Engineer: A tyrosine sits among leucines, lysines and glutamates on a helical surface of our target, the DUF721 domain-containing protein from Luteibaculum oceani.

The target sequence is MLFTLSIKRQNSEPLGAVIKRLLKAYRLNDKYYKVAIEEEWKQLMGPLITKHTESIYYKEGKLVIKLSSAVLRQELSFGKEKIMRSINKALGEPIIKTVELR

The 74-residue starting minibinder is EEEEEEEDDDEEAIVRGARVLVKIYRELRAGESSFSPELRRIGREFLRRMESGRATPRYAREFTRRFRRLLRAQ

Computed backbone of the complex, before any changes:
Amino acid sequence: MLFTLSIKRQNSEPLGAVIKRLLKAYRLNDKYYKVAIEEEWKQLMGPLITKHTESIYYKEGKLVIKLSSAVLRQELSFGKEKIMRSINKALGEPIIKTVELR
Amino acid sequence: EEEEEEEDDDEEAIVRGARVLVKIYRELRAGESSFSPELRRIGREFLRRMESGRATPRYAREFTRRFRRLLRAQ
Repeated sequence: MLFTLSIKRQNSEPLGAVIKRLLKAYRLNDKYYKVAIEEEWKQLMGPLITKHTESIYYKEGKLVIKLSSAVLRQELSFGKEKIMRSINKALGEPIIKTVELR
Repeated sequence: EEEEEEEDDDEEAIVRGARVLVKIYRELRAGESSFSPELRRIGREFLRRMESGRATPRYAREFTRRFRRLLRAQ
């Protein structure tokens, strides 16, 4: 159920801002950030941790990552703020406000 | 639950297309691009469709598939 919207692009507007405005108009901004976070998580953490990642949930600043290994969950819990800052930096904006490892 | 999976797939297709588009244009702004001229051309076309409201889920899936195919051929 996507709307057809006419959105004008202004000169010199950053392309990322145009795309984000379009996604908000389509009401897809939270889903966009979930997908973006999944991609950055895989690149940041590498294949071992990604293999043990069962699911990623994001909504309104809250990131919840479900891990299949209790050892990894505990080790990564010490670095939750670093994880948050790394992903926010990679995305170019502070969209993650809290991180929960389950 | 089953009805929502089809709608999520359509929305996910648009979102994944937008992610590909951001990656293309981020490299173009950096002045160094690993993407071929063809990849950049289909990215510009997808953006135009988003701006005009004609970026359907079907088009987004085709765009992402073409991107992956062209990237592998690179």

What kind of evidence do we have?

Analyst: Every structure and outcome here is computed, with none measured in an assay. Each variant changes the binder and is compared with its parent, the best design so far.

Engineer: What happens on changing alanine 18 to proline, in the first helix?

Analyst: Predicted binding is weaker. Ala18 lies against the target's Leu23 and Tyr32, and the variant cannot be placed reliably. Proline lacks a backbone amide hydrogen, so it probably disrupts this helix.

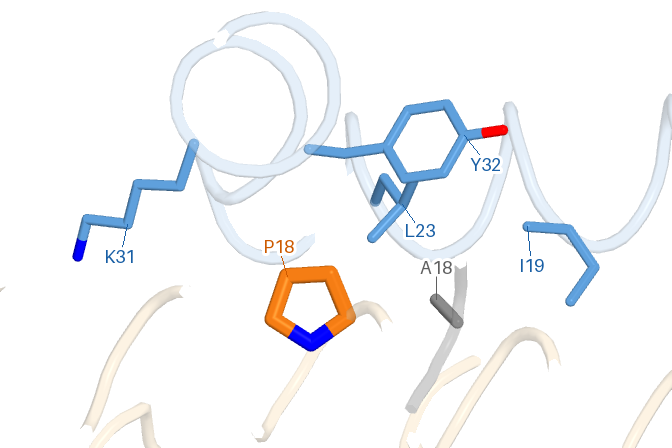
Alanine 18 to proline near target Leu23 and Tyr32, with the old side chain gray, the new one orange and target residues blue. Each close-up shows one of several predicted models, with close polar atoms joined by dashes; the description keeps to bonds found in a majority of the models.

Engineer: And glutamate 11 to phenylalanine with arginine 26 to glutamate, both in that helix?

Analyst: The pair underperforms in silico. Glu11 touches target Leu28 and forms a salt bridge with Lys31, which phenylalanine cannot do, while Arg26 grazes target Ala90. The new pose is uncertain, and either change could be responsible.

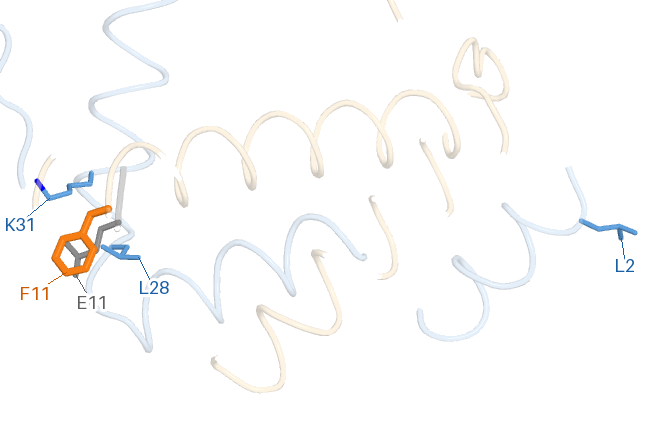
Glutamate 11 to phenylalanine beside target Leu28 and Lys31.

Engineer: Isoleucine 14 to lysine, a turn along from Glu11?

Analyst: Predicted affinity decreases. Ile14 rests on target Leu28, a greasy partner that presumably suits a charge poorly, though no dependable pose emerges to confirm it.

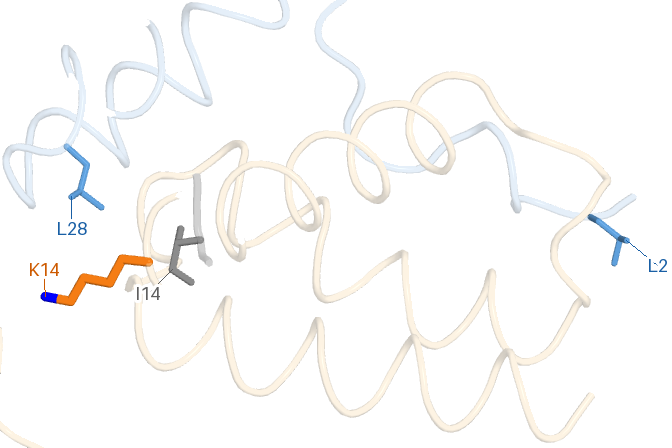
Isoleucine 14 to lysine near target Leu28.

Engineer: What about arginine 26 to glutamate with glycine 53 to leucine, in a loop?

Analyst: That gives a predicted loss. Arg26 and Gly53 only brush the target's Ala90 and Tyr26, respectively, and the variant has no clear placement. Those faint contacts don't explain the result.

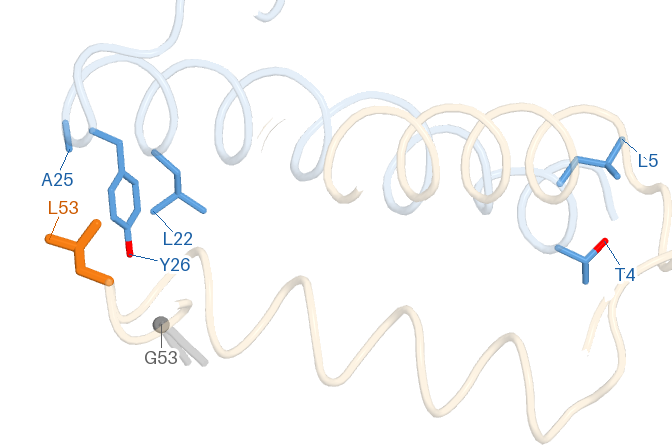
Glycine 53 to leucine near target Leu22 and Tyr26.

Engineer: Arginine 19 to tyrosine, midway along the first helix?

Analyst: Predicted affinity increases, and this becomes the parent. Arg19 lies on target Tyr32 and Ala36 and pairs with Glu39 and Glu40. Tyrosine packs against all four and hydrogen bonds to Glu40, so a broad ring with a polar tip seems to suit this mixed surface. The pose shifts, letting binder Lys23 and Arg68 form salt bridges with target Glu40 and Glu39, respectively.

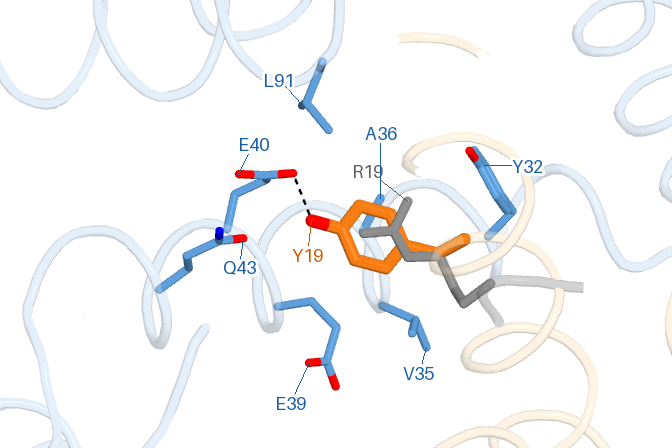
Arginine 19 to tyrosine among target Tyr32, Ala36, Glu39 and Glu40.

Engineer: Glutamate 51 to arginine, in the second helix?

Analyst: Predicted binding is about the same, so the parent stays. Glu51 skims target Val18 and Leu22. Arginine's long stem settles onto Leu22, apparently adding little.

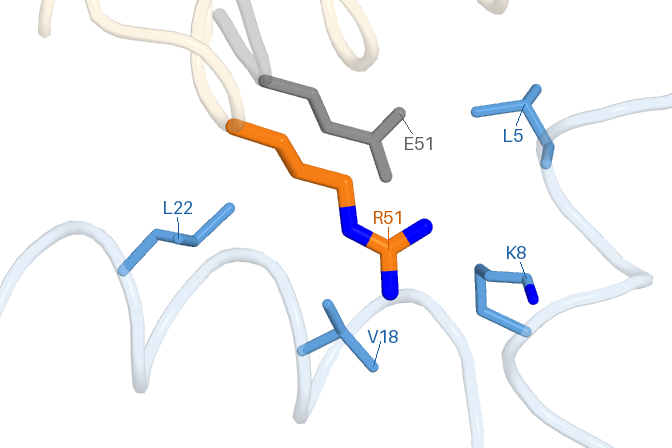
Glutamate 51 to arginine near target Val18 and Leu22.

Engineer: Glutamate 11 to aspartate?

Analyst: It is predicted to be harmless, though not adopted. The shorter acid still touches target Leu28 and pairs with Lys31, suggesting that length is not critical.

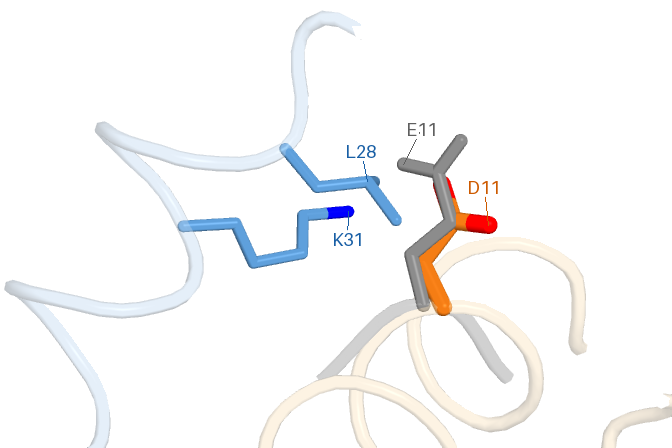
Glutamate 11 to aspartate beside target Leu28 and Lys31.

Engineer: And glutamate 11 to aspartate with glutamate 4 to aspartate, in the opening loop?

Analyst: The prediction hardly moves, and the parent stands. Neither acid at position 4 has a lasting target contact, and Asp11 keeps its partners. Binder Arg68 loses its salt bridge to target Glu39 at no evident cost.

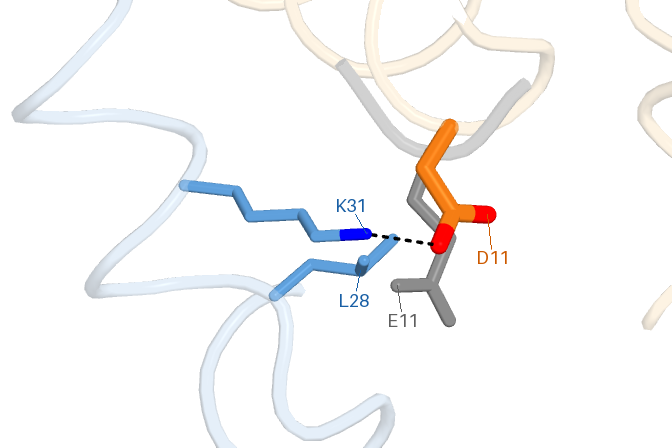
Glutamate 11 to aspartate, from the double variant, with target Leu28 and Lys31.

Engineer: Arginine 48 to glutamate, in the second helix?

Analyst: The charge reversal is neutral in silico and is left behind. Neither side chain consistently reaches the target, which probably explains the tolerance.

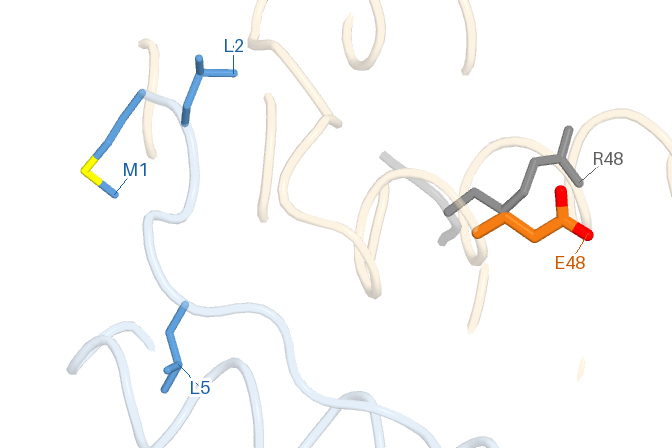
Arginine 48 to glutamate, with target Met1, Leu2 and Leu5.

Engineer: Glutamate 12 to lysine with tyrosine 25 to glutamate, toward opposite ends of the first helix?

Analyst: Together they bring a predicted gain, and both carry forward. Lys12 keeps the old contact with target Val35 and adds a salt bridge to Glu38, despite the like charge of Lys34 nearby. Glu25 rests on target Leu15, as the tyrosine does, but also hydrogen bonds to its backbone. Binder Tyr19 now reaches target Leu91 too. Either change may contribute.

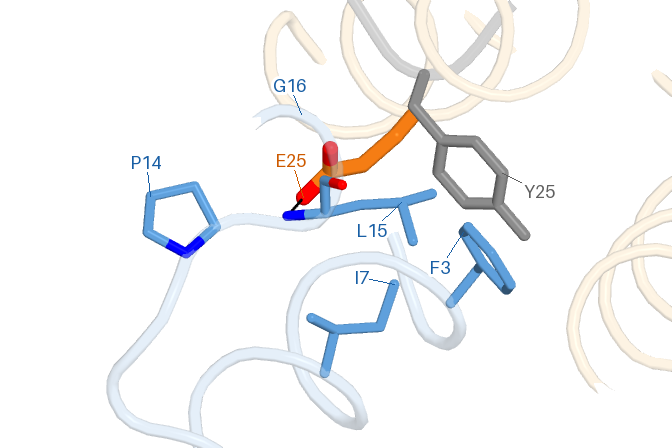
Tyrosine 25 to glutamate near target Pro14, Leu15 and Gly16.

Engineer: What about tyrosine 19 to arginine in this parent?

Analyst: The reversal is predicted to be harmful. Arginine regains salt bridges with target Glu39 and Glu40 but gives up the ring's packing on Glu40 and Leu91. Binder Lys12 and Lys23 also lose their bridges to target Glu38 and Glu40. Tyrosine may therefore help position its neighbours.

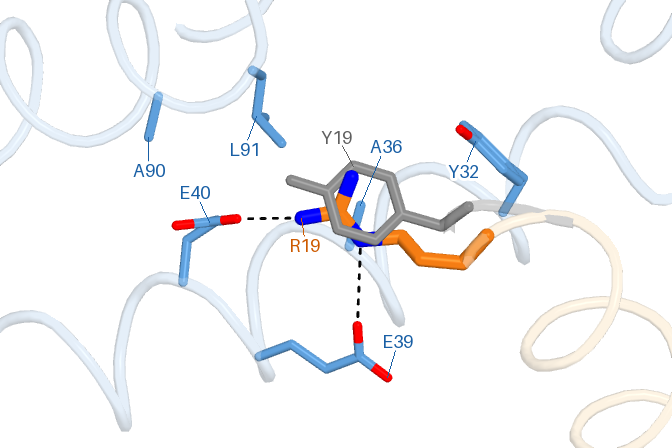
Tyrosine 19 to arginine among target Tyr32, Glu39, Glu40 and Leu91.

Engineer: Lysine 12 to glycine with alanine 55 to arginine, in the loop after the second helix?

Analyst: This variant underperforms in silico. Glycine gives up target Val35 and Glu38, merely brushing Lys31, and may loosen the helix. Arg55 lacks even alanine's faint contact with target Tyr26. The pose moves and binder Tyr19 leaves target Leu91, but the two changes cannot be separated.

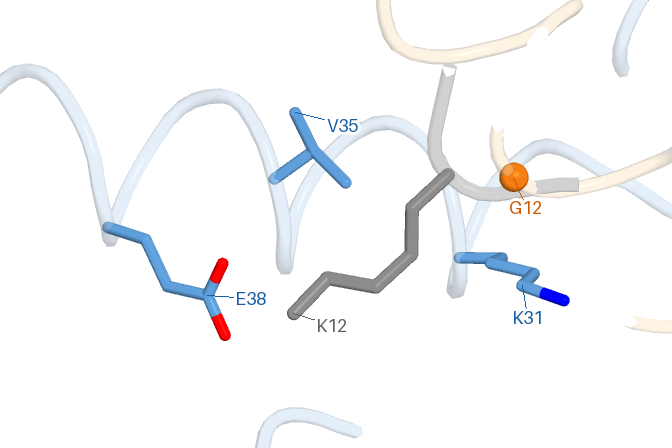
Lysine 12 to glycine near target Lys31, Val35 and Glu38.

Engineer: Valine 15 to proline, in the first helix?

Analyst: Predicted affinity decreases sharply. Val15 nestles among target Leu28, Lys31, Tyr32 and Val35, and the variant finds no convincing pose. Proline likely spoils both that packing and the helix supporting it.

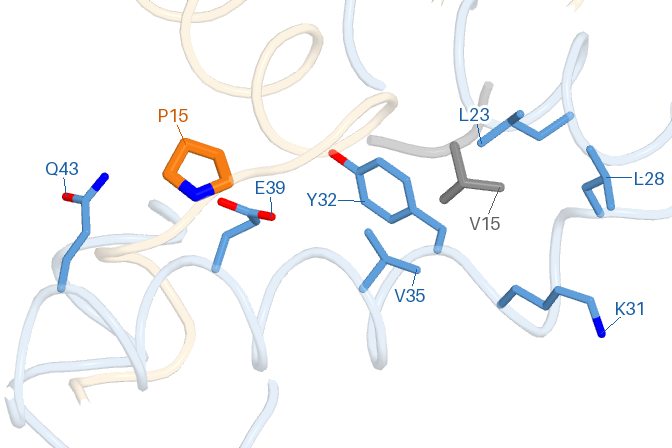
Valine 15 to proline, with the variant overlaid on the parent's pose near target Leu28, Lys31, Tyr32 and Val35.

Engineer: Glutamate 11 to glutamine with tyrosine 19 to serine?

Analyst: The predicted loss is large, and the placement is unreliable. Glutamine removes the charge that pairs with target Lys31, and serine is too small to span target Tyr32, Ala36, Glu39, Glu40 and Leu91. Both are plausible causes.

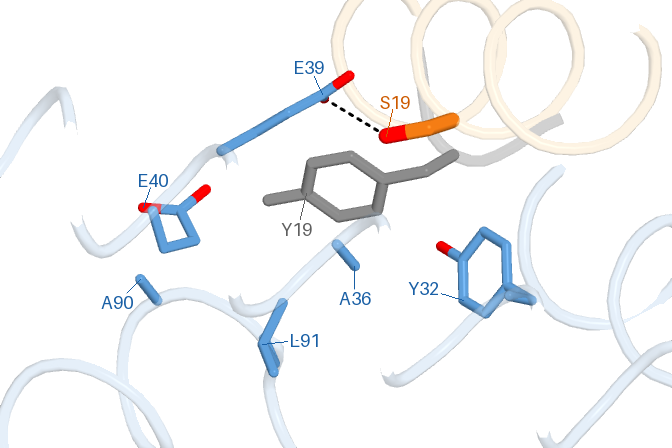
Tyrosine 19 to serine among target Tyr32, Ala36, Glu40 and Leu91.

Engineer: Glutamate 25 to glutamine?

Analyst: Predicted binding weakens. Glutamine still touches target Leu15 but loses the hydrogen bond to its backbone. Leu15 begins a helix, where exposed amide groups tend to welcome a negative charge. That may be why glutamate fares better.

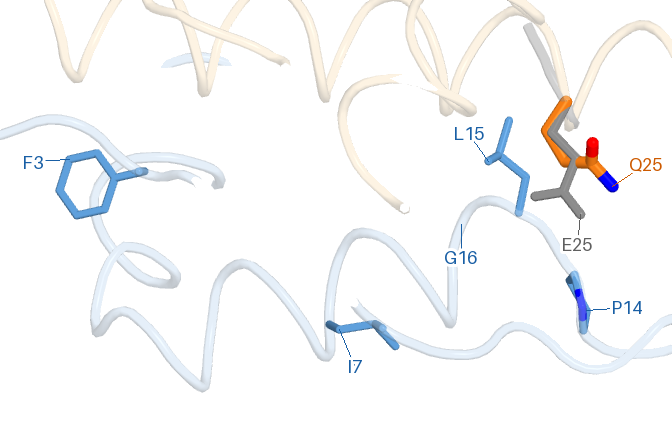
Glutamate 25 to glutamine near target Pro14, Leu15 and Gly16.

Engineer: Leucine 21 to alanine, in the first helix, with alanine 55 to lysine?

Analyst: The result is a predicted loss. Leu21 covers target Leu15 and Ile19, whereas alanine scarcely reaches Ile19. Lys55, like the alanine it replaces, only grazes target Tyr26. The binder shifts, and its Lys12 leaves target Val35 and Glu38. Lost hydrophobic packing is a reasonable suspect, but that change is not isolated.

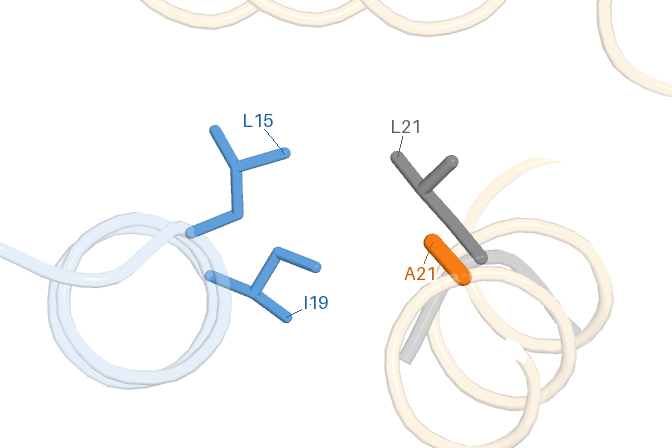
Leucine 21 to alanine beside target Leu15 and Ile19.

Engineer: Alanine 55 to leucine?

Analyst: It outperforms the parent by a wide margin in silico and is kept. Ala55 brushes target Tyr26, yet leucine has no persistent target contact, so its own contacts don't explain the gain. Elsewhere, binder Ala18 meets target Tyr32, Glu25 meets target Pro14, and Phe35 replaces Leu47 against target Leu15. Binder Lys12 also no longer sits close to target Lys34. The effect may be indirect, through the binder's fold.

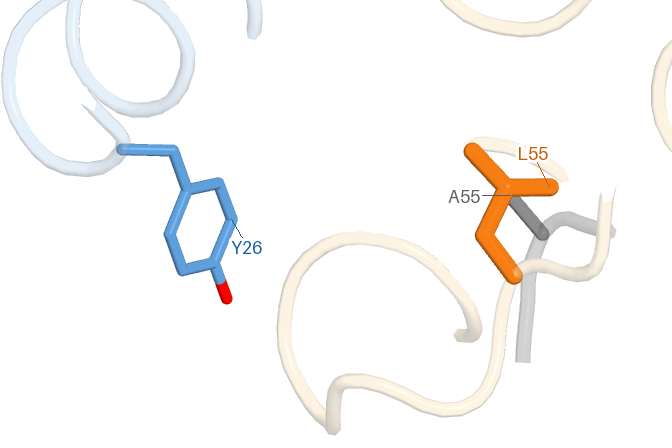
Alanine 55 to leucine, with target Tyr26.

Engineer: Which design is best overall?

Analyst: That last variant, which carries Lys12, Tyr19, Glu25 and Leu55. Its predicted binding is far stronger than the starting design's, and its interface is modelled with confidence.

Its sequence is EEEEEEEDDDEKAIVRGAYVLVKIERELRAGESSFSPELRRIGREFLRRMESGRLTPRYAREFTRRFRRLLRAQ

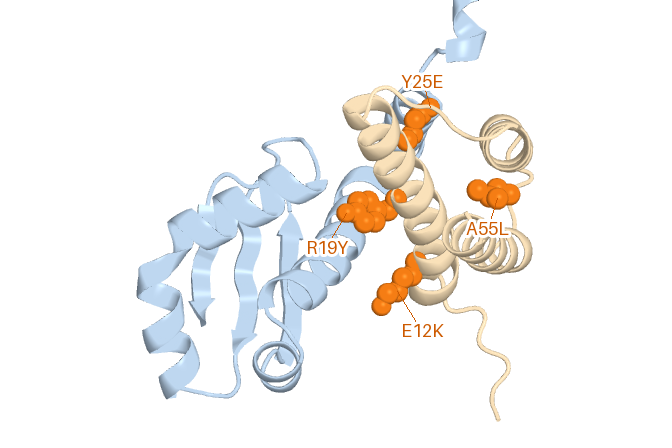
The final complex, with the target pale blue, the binder pale orange and side chains that differ from the start as orange spheres.

Engineer: So what does this target want from a binder?

Analyst: The predictions favor an unbroken first helix with a hydrophobic face. Compact Val15 and Ala18 sit against target Tyr32, while Leu21 and Val22, joined by Phe46 and Met50 from the second helix, cover target Ile19. Position 19 does best with tyrosine, whose ring spans target Tyr32 to Leu91 and whose hydroxyl can bond to Glu40.

Around that core, they favor matched polar groups: either acid at 11 for target Lys31, glutamate at 25 for the backbone of target Leu15 and Gly16, and, less certainly, lysine at 12 for target Glu38. Leucine is favored at 55, while positions 4, 48 and 51 tolerate the changes tried.

The predictions argue against proline at 15 or 18, lysine at 14, arginine at 19 and glutamine at 25. Shrinking 12, 19 or 21, removing the acid at 11 and reversing the charge at 26 also look risky, though those appear only in paired changes.